Side-chain substitutions in a nanobody directed at a DUF2783 protein

The starting design is a nanobody (VHH) modelled against a largely helical surface of its target, a DUF2783 domain-containing protein from Nitrobacteraceae. All structures and binding effects described here come from computation, and none has been measured.

Target sequence: MPSHDDDRYENALDNVIAQCGGDTRGALMALLAANEFLEAQLNDLHAAIETGEVPLRFEKVPANLLN

Starting nanobody: DVQLVESGGGLVQAGGSLRLSCAASGFSPNEVVTYWGRQAPGKGREWVSGIFWRGGSIAYASSVKGRFTISRDNAKNTLYLQMNNLKPEDTALYYCARVILDRGVLNFYWGQGTQVTVSS

Folding the sequences together gives this model.
């Protein structure tokens, strides 16, 4: 059977751990940092909705500027 | 691209001190954490200390807390690790890493590392 889309979490987990050289605590620290980053972005977006002004970082940005 | 170059390693006797530097080139607005890791011979990588993007929050592994101090000089785009009271078990290749969130995926960028050897 070919792979299913539900393998993506297994693949994502394996990738983060591999990028950390097998250091699961380092992988968890990186994921916690990402969660805080995303939460801050969400809060800023929420504030933008209430004021009607979109912060520059939420406007469309060419892909080469996001790398 | 982000490029990282570590320096400052060397041979030091137990109880001694070293200061590591990690010079970064390039810029990434989506950096979520910058950190030092280490790898002792025959062992896996170990997270040592990091600076989180928000407010510059700092964390240390319990094995180095109170002995190591992480800092960053934004003008020089350089990350530092001051290592005091060095022990033989601190012997390792020390590397800096930068973690960037790109469209929901974490990408790690590593330097080549700088060797620290602590003799007893």
């Amino acid at each position: 059977m070919p792979s299913h889309d539900d393998d993506r979490y297994e693949n994502a987990l394996d990738n983060v751990i591999a990028q950390c050289g097998g250091d699961t605590r380092g992988a968890l620290m990186a994921l916690l940092a990402a969660n805080e980053f995303l939460e801050a972005q969400l809060n800023d977006l929420h504030a933008a909705i209430e004021t009607g002004e979109v912060p520059l970082r939420f406007e469309k940005v060419p892909a080469n500027l996001l790398n | 691209d982000v490029q990282l170059v570590e320096s400052g390693g060397g041979l030091v006797q137990a109880g001694g001190s070293l200061r590591l530097s990690c010079a970064a080139s390039g810029f990434s607005p989506n950096e979520v954490v910058t950190y030092w890791g280490r790898q002792a011979p025959g062992k896996g990588r170990e997270w040592v200390s990091g600076i989180f993007w928000r407010g510059g929050s700092i964390a240390y592994a319990s094995s180095v807390k109170g002995r190591f101090t992480i800092s960053r000089d934004n003008a020089k785009n350089t990350l530092y690790l001051q290592m005091n009271n060095l022990k033989p078990e601190d012997t390792a290749l020390y590397y800096c890493a930068r973690v960037i969130l790109d469209r929901g995926v974490l990408n790690f960028y590593w330097g080549q590392g700088t060797q620290v050897t602590v003799s007893s």

Numbering runs sequentially along each chain and follows no antibody scheme. In the nanobody's first binding loop, CDR1, Asn30, Val32 and Val33 together cover target Ala33, Ala34 and Phe37. In CDR2, Phe52 lies against target Met29 and Ala33, and Trp53 against Phe37 and Ala40. In CDR3, Leu101 meets target Phe37 and Leu38, while Leu106 and Phe108 flank target Ala30 and form backbone hydrogen bonds to Gln19. Framework residues Arg45 and Trp47 reach the target loop containing Gly21 and Asp23. Each candidate is built from and compared with the template, the best design so far.

Candidate 1 changes tryptophan 53 to proline, serine 57 to arginine and aspartate 102 to glutamate, and is a poorer predicted binder. Of the original residues, only Trp53 has steady contacts, with target Phe37 and Ala40. Proline removes that ring and may distort CDR2, but the complex cannot be modelled reliably, so the cause stays open.

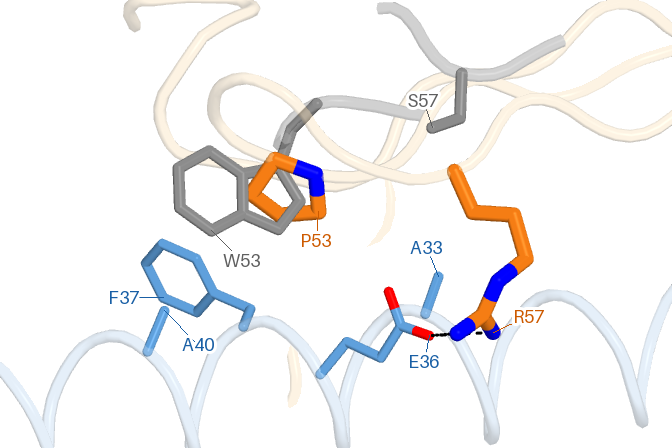
Tryptophan 53 to proline and serine 57 to arginine, with old side chains gray, new ones orange and target Ala33, Glu36, Phe37 and Ala40 blue. The close-ups each come from a single predicted structure, whose polar contacts are dashed; some don't hold up in repeat predictions, and the text doesn't count them.

Candidate 2 combines valine 99 to isoleucine, leucine 101 to histidine and leucine 106 to glutamine. The calculation disfavors it. In the template, the two leucines cover target Ala30, Leu31, Phe37 and Leu38. Polar replacements plausibly suit this hydrophobic surface less well, although no dependable structure shows where they go.

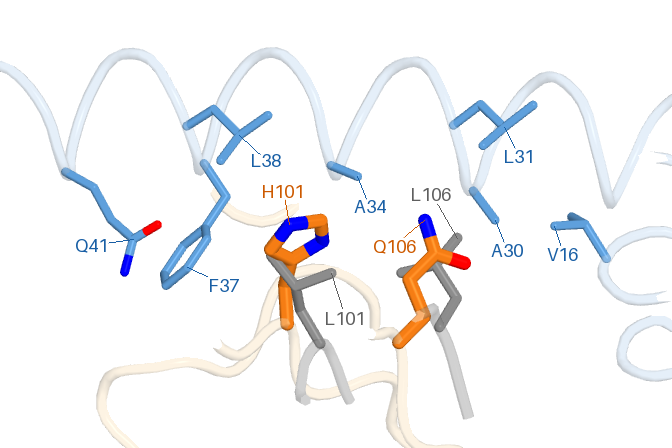
Leucine 106 to glutamine and leucine 101 to histidine, with target Ala30, Leu31, Phe37 and Leu38.

With valine 99 to isoleucine, leucine 101 to tryptophan and phenylalanine 108 to tyrosine, candidate 3 is predicted to bind worse. All three substitutions enlarge side chains near target Ala30 or Phe37. Crowding is one possibility, but the nanobody's placement is uncertain and no single substitution can be blamed.

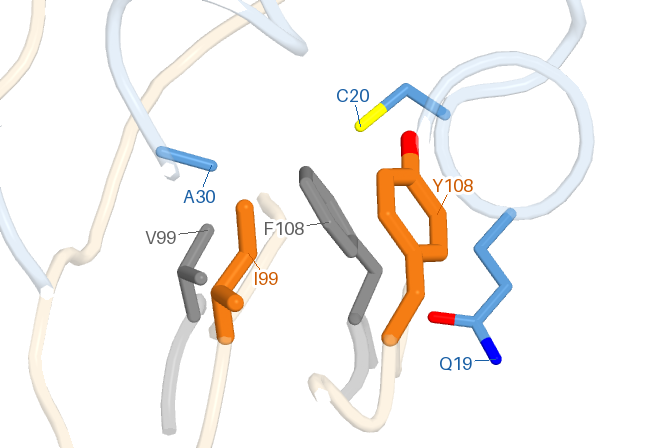
Phenylalanine 108 to tyrosine and valine 99 to isoleucine, with target Gln19, Cys20 and Ala30.

Candidate 4 carries phenylalanine 27 to methionine, aspartate 102 to asparagine and phenylalanine 108 to tyrosine. Predicted binding is essentially unchanged, and the template stays. Binder positions 27 and 102 make no lasting contact before or after. Tyr108 keeps target Gln19 and Cys20 but loses Ala30, while binder Trp53 gains a hydrogen bond and Trp47 loses one. Tyrosine therefore seems tolerable at 108, at least in this combination.

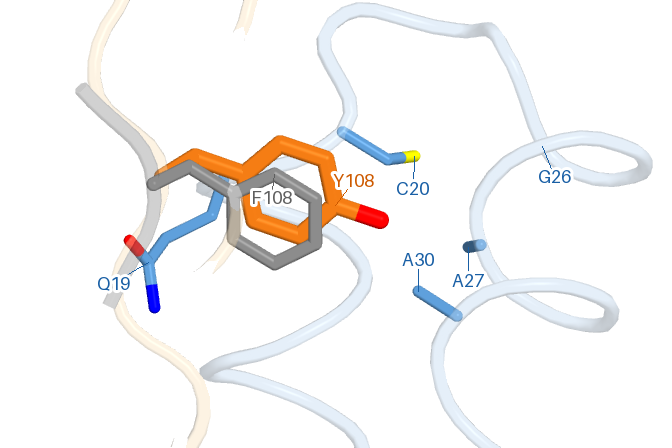
Phenylalanine 108 to tyrosine, with target Gln19, Cys20, Gly26, Ala27 and Ala30.

Phenylalanine 52 to tyrosine, leucine 106 to phenylalanine and phenylalanine 108 to tyrosine make candidate 5 a poorer predicted binder. Its new contacts cannot be assigned with confidence. Since candidate 4 tolerates Tyr108, suspicion falls more on the added hydroxyl near target Met29 and Ala33, or the larger side chain near Ala30 and Leu31.

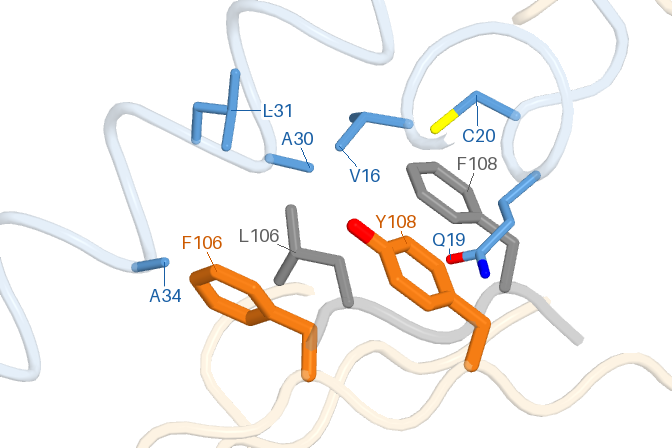
Phenylalanine 108 to tyrosine and leucine 106 to phenylalanine, with target Gln19, Cys20, Ala30 and Leu31.

Candidate 6 changes only valine 33 to leucine and is predicted to bind better. The valine touches target Ala33, whereas leucine reaches Met29 and Ala30. Its extra length probably fills the space against the helix more fully while keeping it nonpolar. This candidate becomes the template.

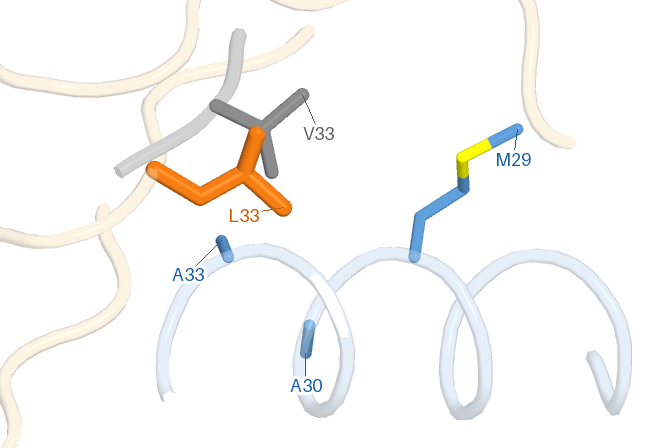
Valine 33 to leucine, with target Met29, Ala30 and Ala33.

Candidate 7, phenylalanine 108 to serine, is disfavored by the calculation. The template's ring spans target Val16, Gln19, Cys20 and Ala30. Serine reaches only Gln19, and binder Leu106 also loses its contacts with target Gln19 and Leu31. Serine does add a hydrogen bond to Gln19, but this apparently cannot repay the lost hydrophobic burial.

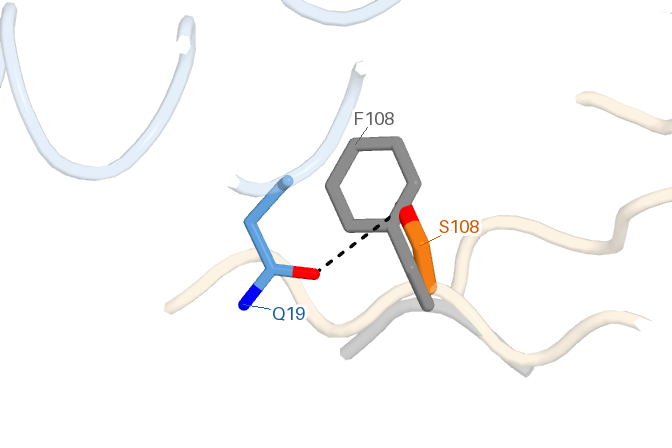
Phenylalanine 108 to serine beside target Gln19, with the old binder superimposed on the new pose.

Candidate 8 pairs asparagine 30 to tyrosine with glycine 55 to serine and is a better predicted binder. Tyr30 lies against target Phe37, as asparagine does, and Ser55 forms a hydrogen bond to target Glu36 where glycine has no steady contact. Binder Arg54 now meets target Ala40 and forms a salt bridge with Asp44, although binder Trp53 leaves target Phe37 and Trp110 no longer rests against target Gln19. The new polar contacts may explain the gain, but neither substitution is tested alone. Both enter the template.

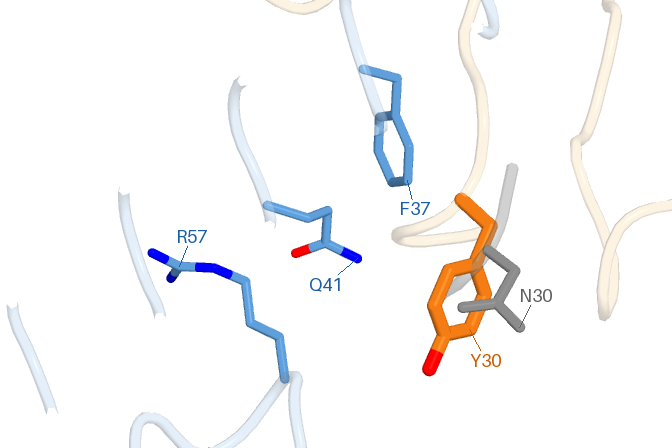
Asparagine 30 to tyrosine, with target Phe37, Gln41 and Arg57.

In candidate 9, proline 29 to tryptophan accompanies phenylalanine 108 to threonine, and predicted binding is worse. Either residue at binder position 29 only grazes target Phe37. Thr108 retains the backbone hydrogen bond to target Gln19 but none of the ring's packing. That loss is the likelier cause, despite new contacts from binder Val99 and Trp110.

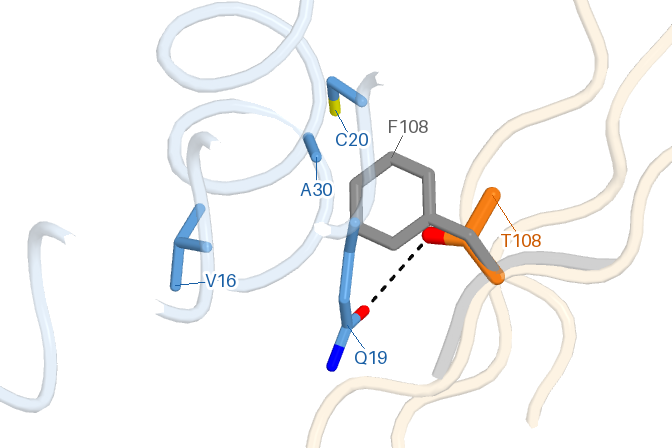
Phenylalanine 108 to threonine, with target Val16, Gln19, Cys20 and Ala30.

Candidate 10, valine 32 to tyrosine, is a much poorer predicted binder. Valine nestles among target Ala33, Ala34 and Phe37, and tyrosine loses Ala34. Binder Tyr30 also parts from target Phe37, and Phe108 loses target Val16 and its hydrogen bond to Gln19. Such widespread changes suggest that the ring is too large for the site and displaces the nanobody.

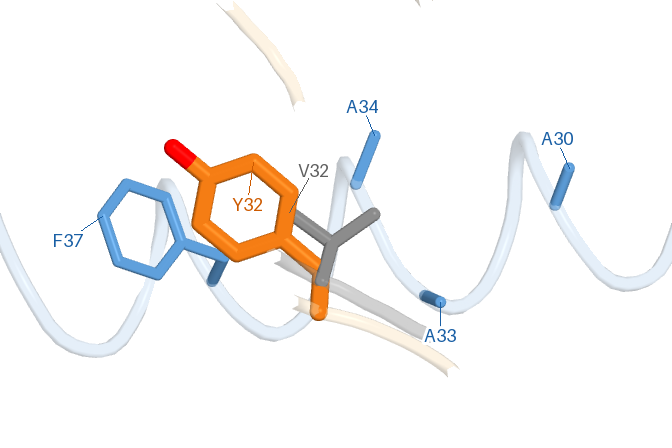
Valine 32 to tyrosine, with target Ala30, Ala33, Ala34 and Phe37.

Candidate 11 changes tyrosine 30 to asparagine, tryptophan 53 to isoleucine and arginine 54 to lysine, and the calculation favors it. The restored Asn30 still meets target Phe37, and binder position 53 has no steady contact before or after. Lys54 lies along target Phe37 and Ala40, giving up arginine's salt bridge to Asp44 but also its closeness to the positively charged target Arg57. Added packing and reduced repulsion may outweigh the lost bridge, though the individual effects are not separated. All three substitutions pass into the template.

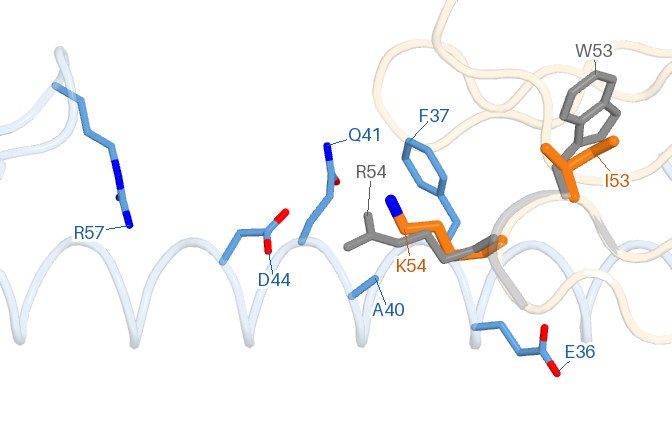
Arginine 54 to lysine and tryptophan 53 to isoleucine, with target Phe37, Ala40, Asp44 and Arg57.

Candidate 12 introduces valine 32 to serine, phenylalanine 52 to tyrosine and leucine 106 to aspartate. It is predicted to bind far worse. The original residues together cover the nonpolar target stretch from Met29 to Ala34, along with Phe37. No trustworthy arrangement emerges, but burying hydroxyls and a charge there would be expected to strip them of water with little in return.

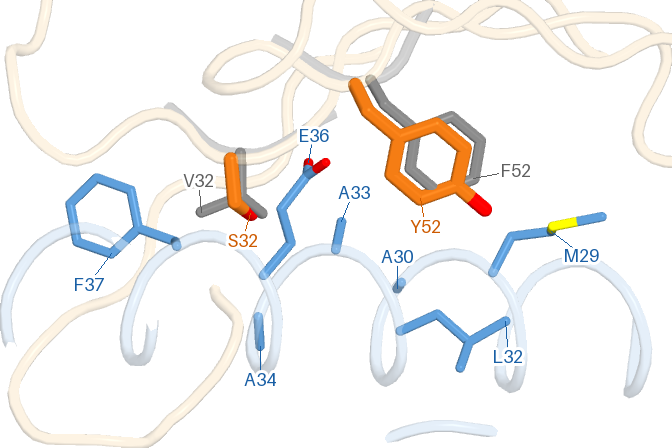
Phenylalanine 52 to tyrosine and valine 32 to serine, with target Met29, Leu32, Ala33, Ala34 and Phe37.

Valine 32 to glutamine and leucine 33 to threonine give candidate 13, which the calculation strongly disfavors. In the template these neighbors cover target Met29, Ala30, Ala33, Ala34 and Phe37. The replacements alter shape and add polarity, either of which could spoil the fit, but the modelled complex is too uncertain to tell.

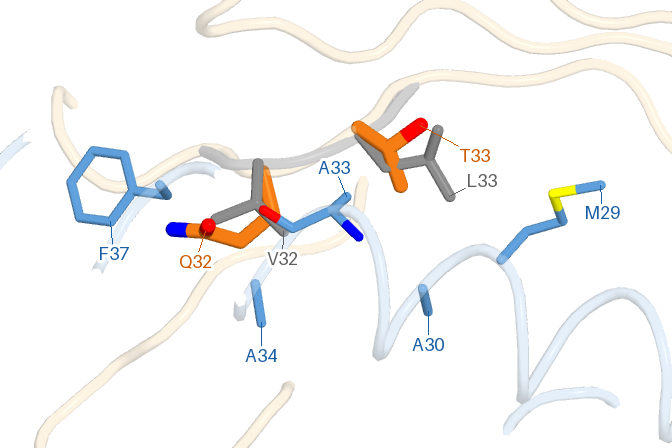
Valine 32 to glutamine and leucine 33 to threonine, with target Met29, Ala30, Ala33, Ala34 and Phe37.

Candidate 14 changes phenylalanine 108 to glutamine and is a far poorer predicted binder. Glutamine holds on to target Gln19 but loses Val16, Cys20 and Ala30, and binder Leu33 also loses target Ala30. As with serine, a polar side chain seems unable to replace the ring on this mostly nonpolar patch.

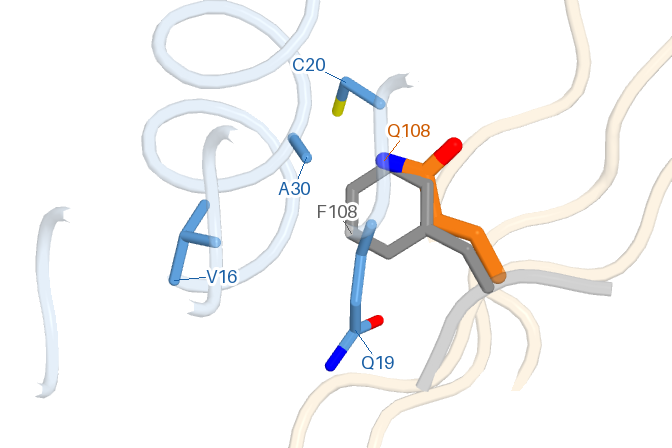
Phenylalanine 108 to glutamine, with target Val16, Gln19, Cys20 and Ala30.

Candidate 15, with leucine 101 to phenylalanine and phenylalanine 108 to tryptophan, is predicted to bind worse. Phe101 keeps leucine's partners, target Ala34, Phe37 and Leu38, while Trp108 trades target Val16 for Ala27. Binder Asn30, Val32 and Leu33 all give up some packing, so the added bulk in CDR3 may ease CDR1 away from the helix.

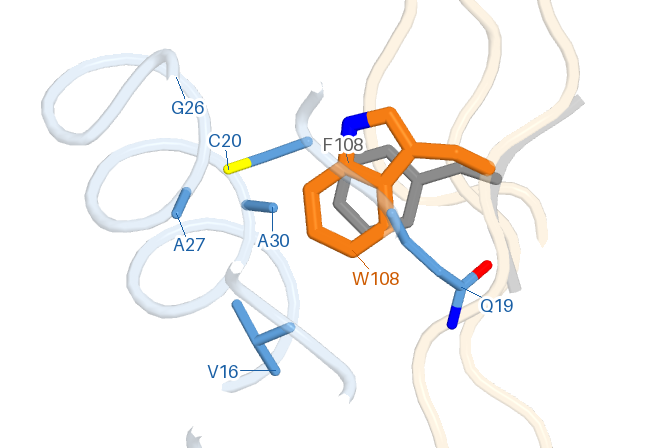
Phenylalanine 108 to tryptophan, with target Val16, Gln19, Cys20, Ala27 and Ala30.

The sole substitution in candidate 16, valine 99 to methionine, is strongly disfavored by the calculation. Both residues touch target Ala30, and binder Trp47 and Leu106 even gain contacts, so the contacts do not explain the result. A long, flexible side chain may simply fit poorly at the base of CDR3.

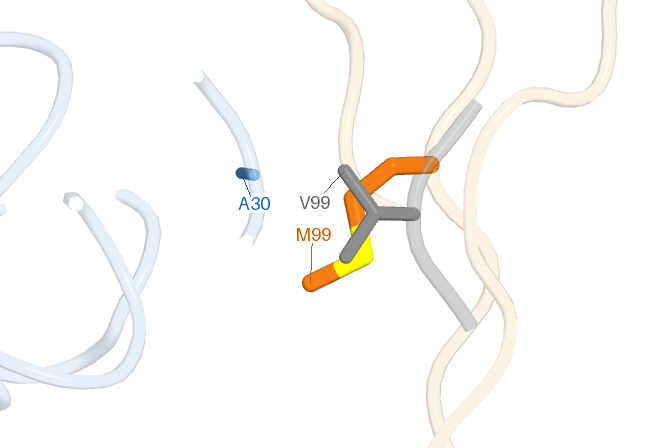
Valine 99 to methionine, with target Ala30.

Candidate 17 combines leucine 33 to tyrosine, valine 99 to isoleucine and phenylalanine 108 to arginine, and is predicted to bind much worse. The three template residues converge on target Ala30. Extra bulk and a positive charge probably suit that junction poorly, although no reliable model of the new interface is available.

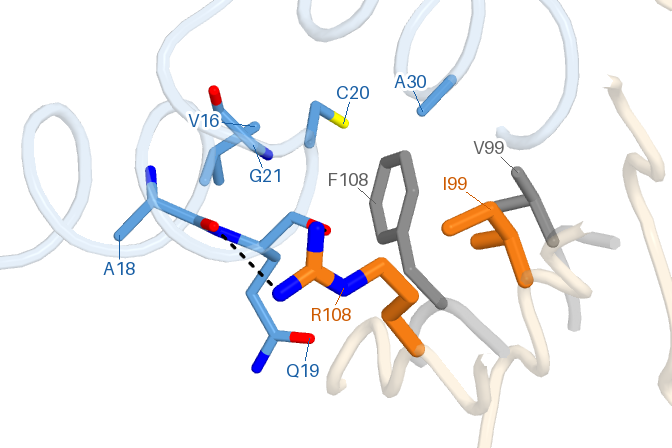
Phenylalanine 108 to arginine and valine 99 to isoleucine, with target Val16, Gln19, Cys20 and Ala30.

Phenylalanine 52 to tryptophan makes candidate 18 a much poorer predicted binder. Tryptophan retains target Met29 and Ala33 but loses Leu32, and binder Val32 loses target Ala34. Binder Ser55 gains a backbone hydrogen bond to target Glu36. The site appears to depend on ring size and shape, beyond aromatic character alone.

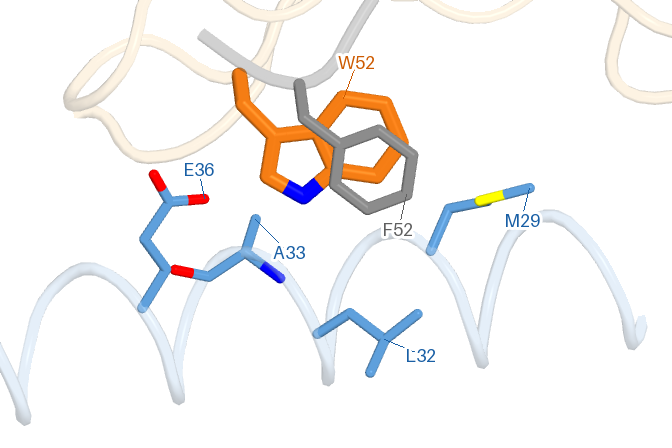
Phenylalanine 52 to tryptophan, with target Met29, Leu32, Ala33 and Glu36.

Candidate 19 carries asparagine 30 to tyrosine, leucine 106 to phenylalanine and phenylalanine 108 to methionine. The calculation disfavors it by a wide margin. Tyr30 only brushes target Phe37, Phe106 adds target Ala34, and Met108 loses target Val16 and Ala30. Neither CDR3 position keeps its backbone hydrogen bond to target Gln19, which suggests that the substitutions together unseat the loop.

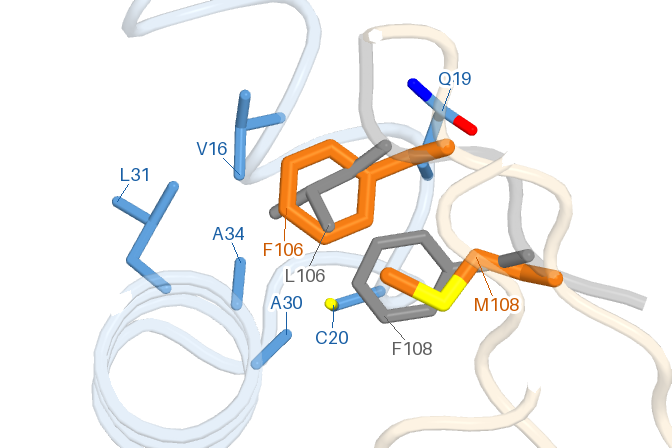
Leucine 106 to phenylalanine and phenylalanine 108 to methionine, with target Val16, Gln19, Cys20, Ala30, Leu31 and Ala34.

The best design overall is candidate 11, which differs from the start by valine 33 to leucine, tryptophan 53 to isoleucine, arginine 54 to lysine and glycine 55 to serine. It is predicted to bind far better than the starting nanobody, and its interface is modelled with moderate confidence.

Final nanobody: DVQLVESGGGLVQAGGSLRLSCAASGFSPNEVLTYWGRQAPGKGREWVSGIFIKSGSIAYASSVKGRFTISRDNAKNTLYLQMNNLKPEDTALYYCARVILDRGVLNFYWGQGTQVTVSS

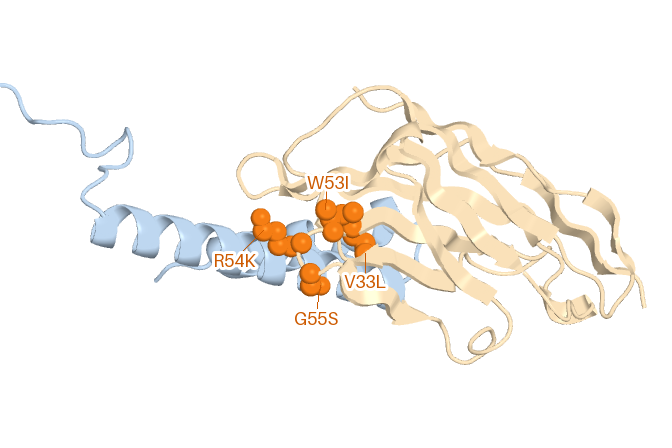
The whole final complex, with the target pale blue, the binder pale orange and side chains that differ from the start as orange spheres.

Against this target, the predictions favor closely sized hydrophobic side chains along the helical face from Met29 to Leu38. On the binder, that means compact valines at 32 and 99, leucine at 33 and phenylalanine at 52, each supported by a single-substitution comparison. Leucines at 101 and 106 complete the surface, though the evidence for them comes only from combined changes. Binder position 108 does best with a phenylalanine-sized ring against target Val16, Gln19, Cys20 and Ala30, with tyrosine apparently tolerated.

Around this core, the favored design keeps backbone hydrogen bonds from binder Leu106 and Phe108 to target Gln19, and from binder Trp47 to target Asp23. At the edge it places binder Ser55 beside target Glu36 and binder Lys54 along target Phe37 and Ala40, although neither contribution is isolated. The predictions argue against replacing core residues with small polar, amide or charged side chains, and against enlarging those that already fit, as with tyrosine at binder position 32, tryptophan at 52 or methionine at 99.